How does a small helical protein hold on to a surface where hydrophobic side chains lie among charged ones? It has to cover the nonpolar patches while accommodating the acids and bases beside them. That is the problem at this site on a phosphoesterase from a Spirochaetaceae bacterium, and the binder is a 63-residue miniprotein. All structures and changes in binding described here are computed predictions, not laboratory measurements.

The target sequence, which may be one domain of the protein: MKIAIISDIHDNVWNLRSVLAVLDDADAMLCCGDLCAPFMVARLVDGFGSRPIHIVFGNNDGDLYRITEAASKFDNVQLHGELFSGRLGGRSFVATHYDTVAAAIDTSKADVVCYGHNHQYALERNANSWVINPGAVMGYTPAGNKEIPVSYVIYDTDLHLAEGRQIGNGNRCGSRPEPLPGPADQASGAHSG

The starting binder: GPHNPTPRERRLMKRAAQLVREIILYARMLDNPDELGLSDAGIALVRAEIKRLAAEFIDVKAQ

Predicted structure:
Amino acid sequence: MKIAIISDIHDNVWNLRSVLAVLDDADAMLCCGDLCAPFMVARLVDGFGSRPIHIVFGNNDGDLYRITEAASKFDNVQLHGELFSGRLGGRSFVATHYDTVAAAIDTSKADVVCYGHNHQYALERNANSWVINPGAVMGYTPAGNKEIPVSYVIYDTDLHLAEGRQIGNGNRCGSRPEPLPGPADQASGAHSG
Amino acid sequence: GPHNPTPRERRLMKRAAQLVREIILYARMLDNPDELGLSDAGIALVRAEIKRLAAEFIDVKAQ
């Protein structure tokens, strides 16, 4: 199955709509947090339909009660708190918003480790495990006060392959996904965070 | 599973929730370590504790 991995939406409904419009081939979604407002749950469902949506909470997901209430309206939305460990499509996943937590995960215990938070796309291979930051749907990095490309990752559970993709930032219609670089082959530089 | 949890499953769920609370507390300390006065040695201890707790969390969730 193909899993769309996204993170750090920060209420950008326009970029979210653009990303969701190019995910017709994905069977499920994993969001690594920072939605941030409760109304974003319905925006995910608007574009992804009835396909499974998995969410971990980020540091800016402040109204957890109302996010939980919003999610309860949809049978296909699962909230996993701040740290998920489980199986998706027969593969073991660990998902967290925090790059500092992801860096602490023993990659021998998971096929895929996913995180977000720093708004930096990273697609790395550590032995037989993927370590994935999908970047930010927000299209912006607060640390540098800069616009960045909107990015996401498609992970194929059958092939154990991950591919980064980017689309245009802003209100542009008809954005076509473009590939992002695959894993760097520098073992010492494979760690995120 | 998705059905009514057993007493053992409830204990594991409680432990998992405790582990996440501690992991996230430590992760937030690393967001601004200078504001907390953490030395390089203090940062290393926090990272090691996250690693230990995360390994236990994964083991608990595999039960």

In the binder's first helix, I23 rests against target V101, I24 against target E82 and Y98, and L30 against target T100. In its second helix, I50 meets target V101 and A104, F57 covers target L83 and S85, and I58 sits among target V94, I105 and K109. Binder D59 forms a salt bridge with target K109, and binder K61 lies against target S85. Each round mutates the best design so far, called the baseline.

## Round 1: Position 3

What does H3->R do in the binder's N-terminal loop? Predicted binding is essentially unchanged. Neither histidine nor arginine keeps a lasting contact with the target, so the new positive charge has no evident partner. The starting design remains the baseline.

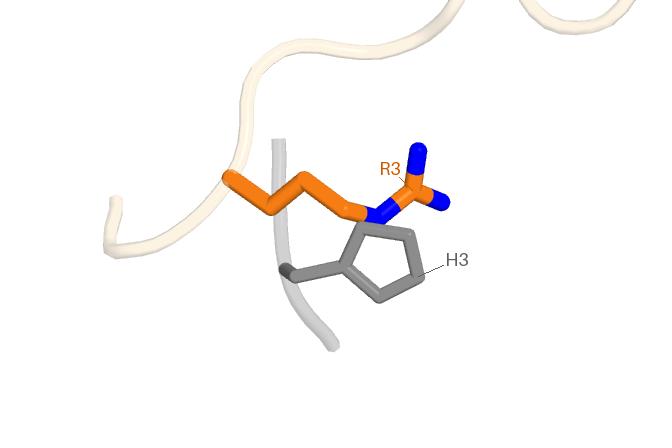
Binder H3->R, with the old side chain gray and the new one orange; target residues, blue in close-ups, are too distant to appear here. Only one of the repeated predictions is pictured each time, with dashes for its possible hydrogen bonds; some don't hold up in repeat predictions, and the text doesn't count them.

## Round 2: Position 20

How does V20->E, in the first helix, fare? The design ranks better and becomes the baseline. Valine only grazes target E82 and L83, whereas glutamate lies against both and hydrogen-bonds to the E82 backbone. Binder R28 also gains a salt bridge with target E82. These gains probably outweigh the cost of bringing two negative side chains close together.

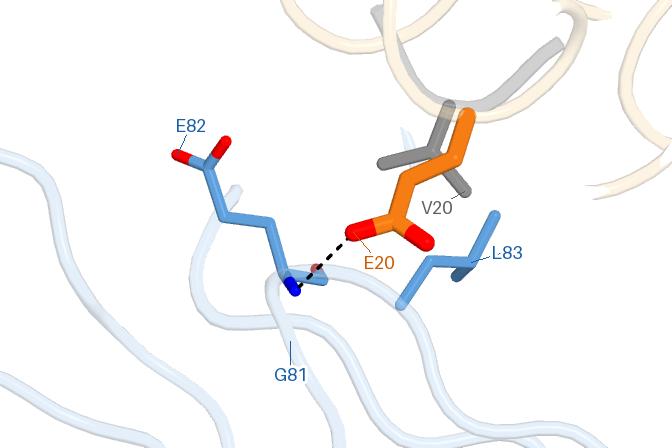
Binder V20->E beside target G81, E82 and L83.

## Round 3: Positions 3 and 42

What happens when H3->R returns together with G42->E in the second helix? The modelled interaction gets stronger, and both mutations are carried forward. Neither position has a steady target contact before or after, so contacts do not explain the gain. Glutamate favors a helix more than glycine does, which might help, but G42->E is never tested alone and cannot take the credit.

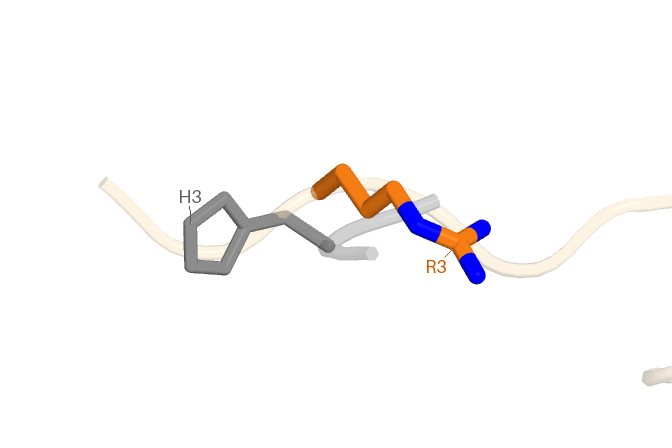
Binder H3->R, with no target residue near enough to draw.

## Round 4: Positions 58 and 61

What follows from pairing I58->T with K61->S, late in the second helix? The variant ranks far worse and is dropped. In the baseline, I58 nestles among target V94, I105 and K109, and K61 touches target S85. With the shorter, polar replacements, the binder cannot be placed reliably. Lost nonpolar contact is a plausible cause, though the two mutations cannot be separated here.

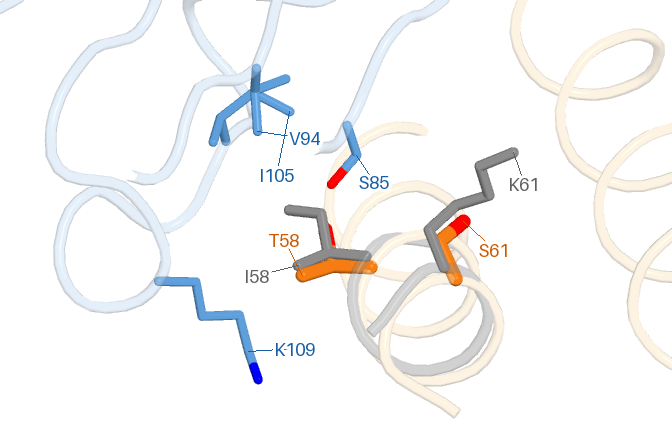
Binder I58->T and K61->S, laid onto the earlier pose, with target S85, V94, I105 and K109.

## Round 5: Positions 20 and 24

How does the first helix take E20->Y together with I24->T? Predicted binding is greatly reduced, so the baseline stays. Before the change, E20 hydrogen-bonds to the backbone of target E82, while I24 contacts target E82 and Y98. Afterwards the binder's placement is uncertain. Tyrosine may be too bulky, or threonine too small and polar, or both.

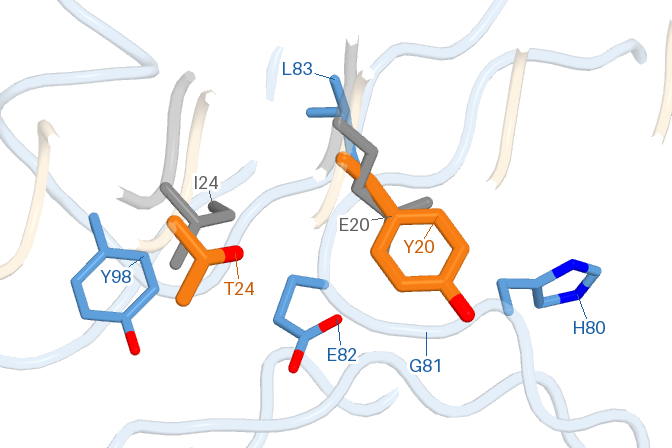
Binder E20->Y and I24->T near target H80, G81, E82, L83 and Y98.

## Round 6: Position 18

Does Q18->E in the first helix make a difference? The design ranks about the same, and the mutation is not kept. It adds a negative charge with little change of shape, at a position where neither side chain steadily engages the target.

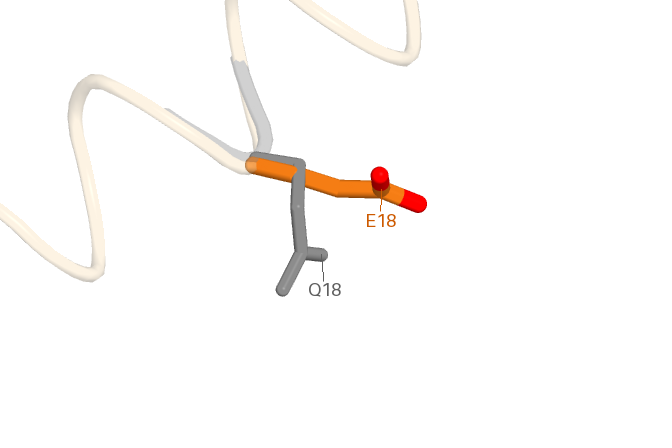
Binder Q18->E, with no target residue close enough to show.

## Round 7: Position 2

What comes of P2->R in the N-terminal loop? Expected affinity stays about level, and the baseline keeps proline. As in round 1, the loop gains an arginine, but neither the old residue nor the new one finds a stable partner on the target.

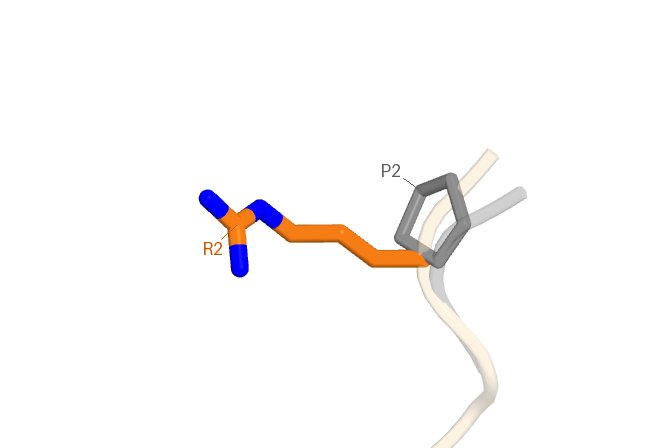
Binder P2->R, with the target out of drawing range.

## Round 8: Position 14

What is the effect of K14->A in the first helix? The modelled interaction holds steady, and the mutation is left behind. Neither lysine nor alanine makes a persistent target contact, which suggests that the interface needs neither length nor charge here.

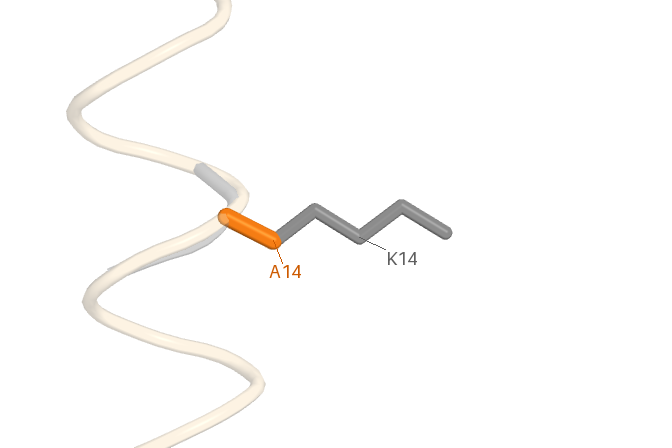
Binder K14->A, without any target residue near enough to include.

## Round 9: Position 50

How does the design respond to I50->Y in the second helix? It ranks far worse, and isoleucine stays. I50 fits against target V101 and A104, two small hydrophobic helix residues. Tyrosine keeps no steady contact, and the binder adopts a different pose. The likely reading is that a large ring with a polar tip does not fit this spot.

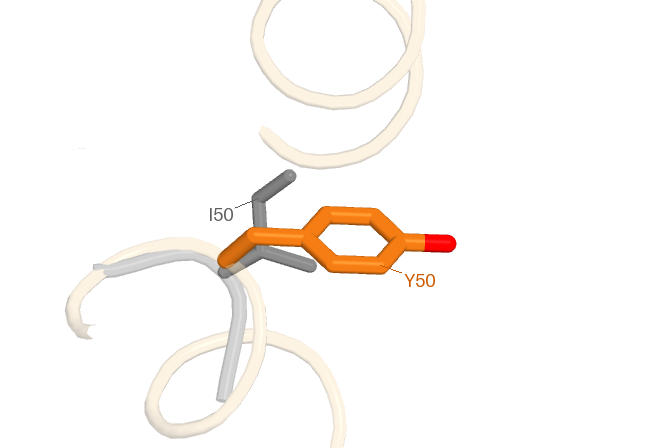
Binder I50->Y, with the old binder laid onto the new pose and no target residue close enough to draw.

## Round 10: Position 28

What does R28->L change in the first helix? Predicted binding is about unchanged, so the baseline retains arginine. The salt bridge to target E82 gives way to a leucine contact with the aromatic target Y98. One interaction may compensate for the other, or neither may contribute much.

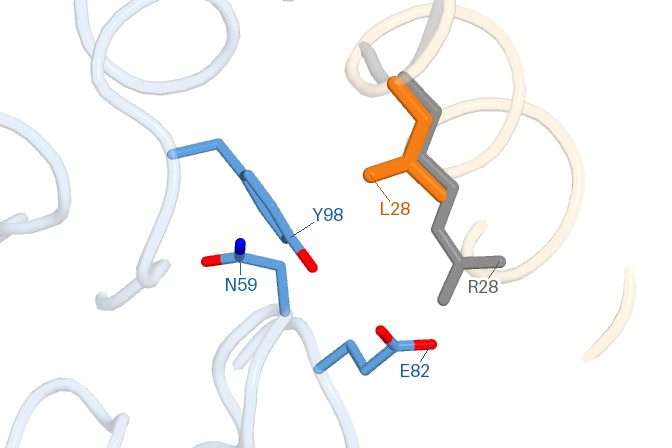
Binder R28->L with target N59, E82 and Y98.

## Round 11: Position 58

What about I58->H on its own? The modelled interaction gets much weaker, and the mutation is discarded. Isoleucine's contacts with target V94, I105 and K109 give way to a complex with no dependable arrangement. Histidine's flat, polar ring is presumably a poor match for two aliphatic side chains and the hydrocarbon stem of a lysine.

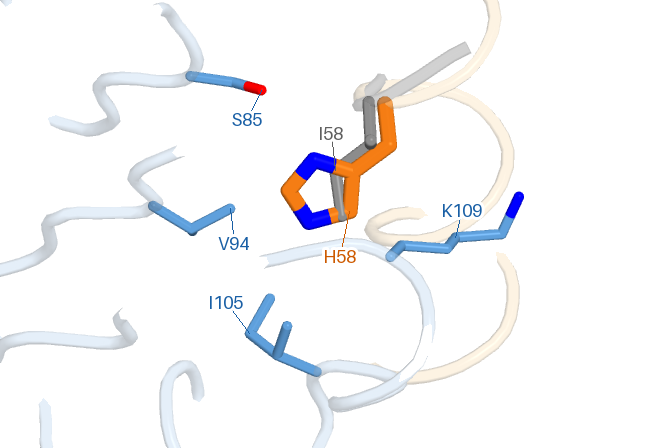
Binder I58->H, laid onto the earlier pose, among target S85, V94, I105 and K109.

## Round 12: Position 58

And how does I58->W compare with the baseline? It is expected to reduce affinity sharply and is not adopted. Tryptophan still reaches target V94 and K109 and adds S85, but loses I105. The pose shifts, separating binder R28 from target E82 and binder F57 from target S85. Taken with the threonine and histidine variants, this suggests that the position needs the size and shape of isoleucine as well as its hydrophobicity.

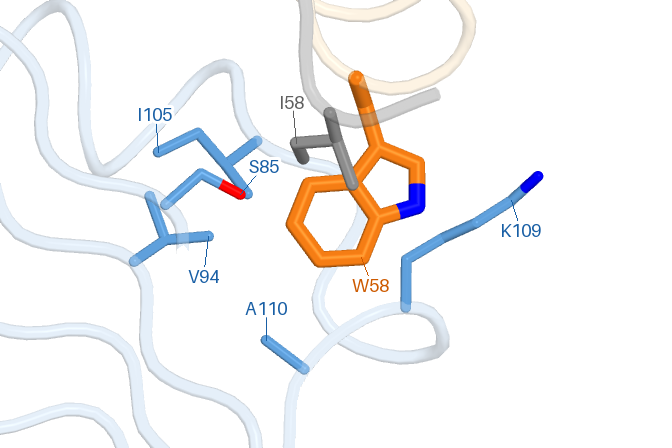
Binder I58->W with target S85, V94, I105, K109 and A110.

## Round 13: Position 20

What results from E20->D, which keeps the charge on a side chain one carbon shorter? The design ranks worse, so glutamate remains. Aspartate hydrogen-bonds to the backbone of both target E82 and L83, but no longer nestles against L83. Binder I23 also loses contact with target L83, and binder I58 with target K109. Glutamate's reach may let it bond to the backbone without disturbing the surrounding fit.

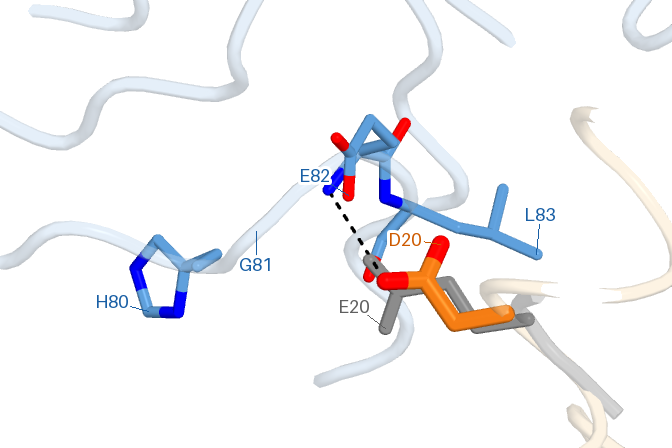
Binder E20->D beside target H80, G81, E82 and L83.

## Round 14: Position 33

What does P33->K do at the end of the first helix? Predicted binding is improved, and the mutation joins the baseline. Neither residue has a lasting target contact, so the contacts offer no explanation. Replacing proline might relax the local backbone, or the added positive charge might help indirectly.

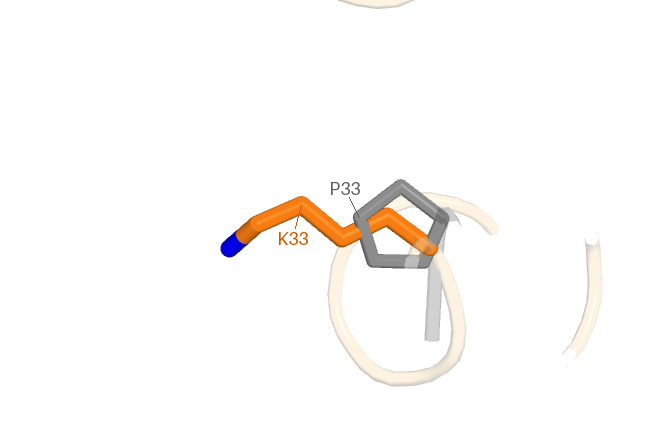
Binder P33->K, with no target residue within drawing distance.

## Round 15: Position 30

How does L30->E in the first helix turn out? The modelled interaction gets weaker, and leucine is retained. Both side chains lie against target T100, but with glutamate the neighboring binder D31 no longer rests on target H117. Leucine may suit the methyl group of T100 better, and another acid may be unwelcome near binder D31 and target D99.

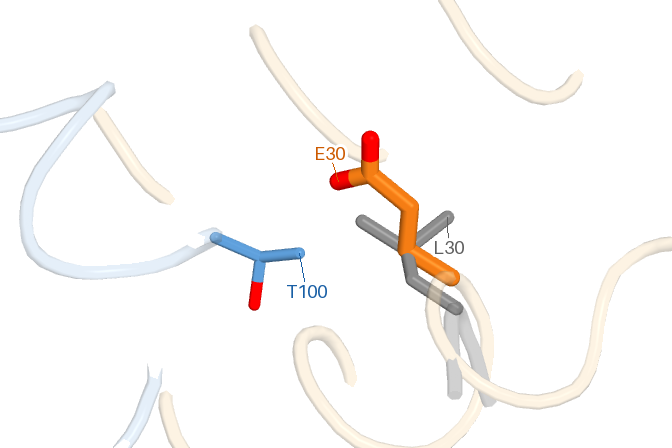
Binder L30->E against target T100.

## What this target wants

The best design overall comes from round 14. It carries H3->R, V20->E, P33->K and G42->E, ranks far better than the start, and has a confidently predicted interface.

Its sequence: GPRNPTPRERRLMKRAAQLEREIILYARMLDNKDELGLSDAEIALVRAEIKRLAAEFIDVKAQ

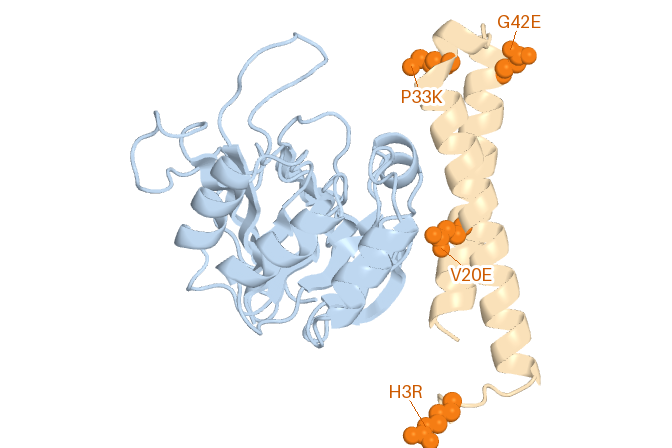
The final complex, with the target pale blue, the binder pale orange and the side chains that differ from the start as orange spheres.

The predictions favor branched aliphatic side chains on the binder's second helix: I50 against target V101 and A104, and I58 among target V94, I105 and K109. Every ring tried at these positions greatly reduces predicted binding. Binder F57, D59 and K61 complete this patch, although none is tested alone.

On the first helix, they favor glutamate at position 20, long enough to bond to the backbone of target E82 while lying against target L83, and leucine over glutamate at position 30. Binder I23, I24 and A27 supply nonpolar contact around target V101 and Y98, and binder D31 hydrogen-bonds to target H117, but their individual contributions are untested. Position 28 accepts arginine or leucine.

The predictions argue against shortening the acid at position 20, and against the pairs E20->Y with I24->T and I58->T with K61->S. Away from the interface, they favor binder K33 and the combination of R3 with E42, for reasons the contacts do not reveal.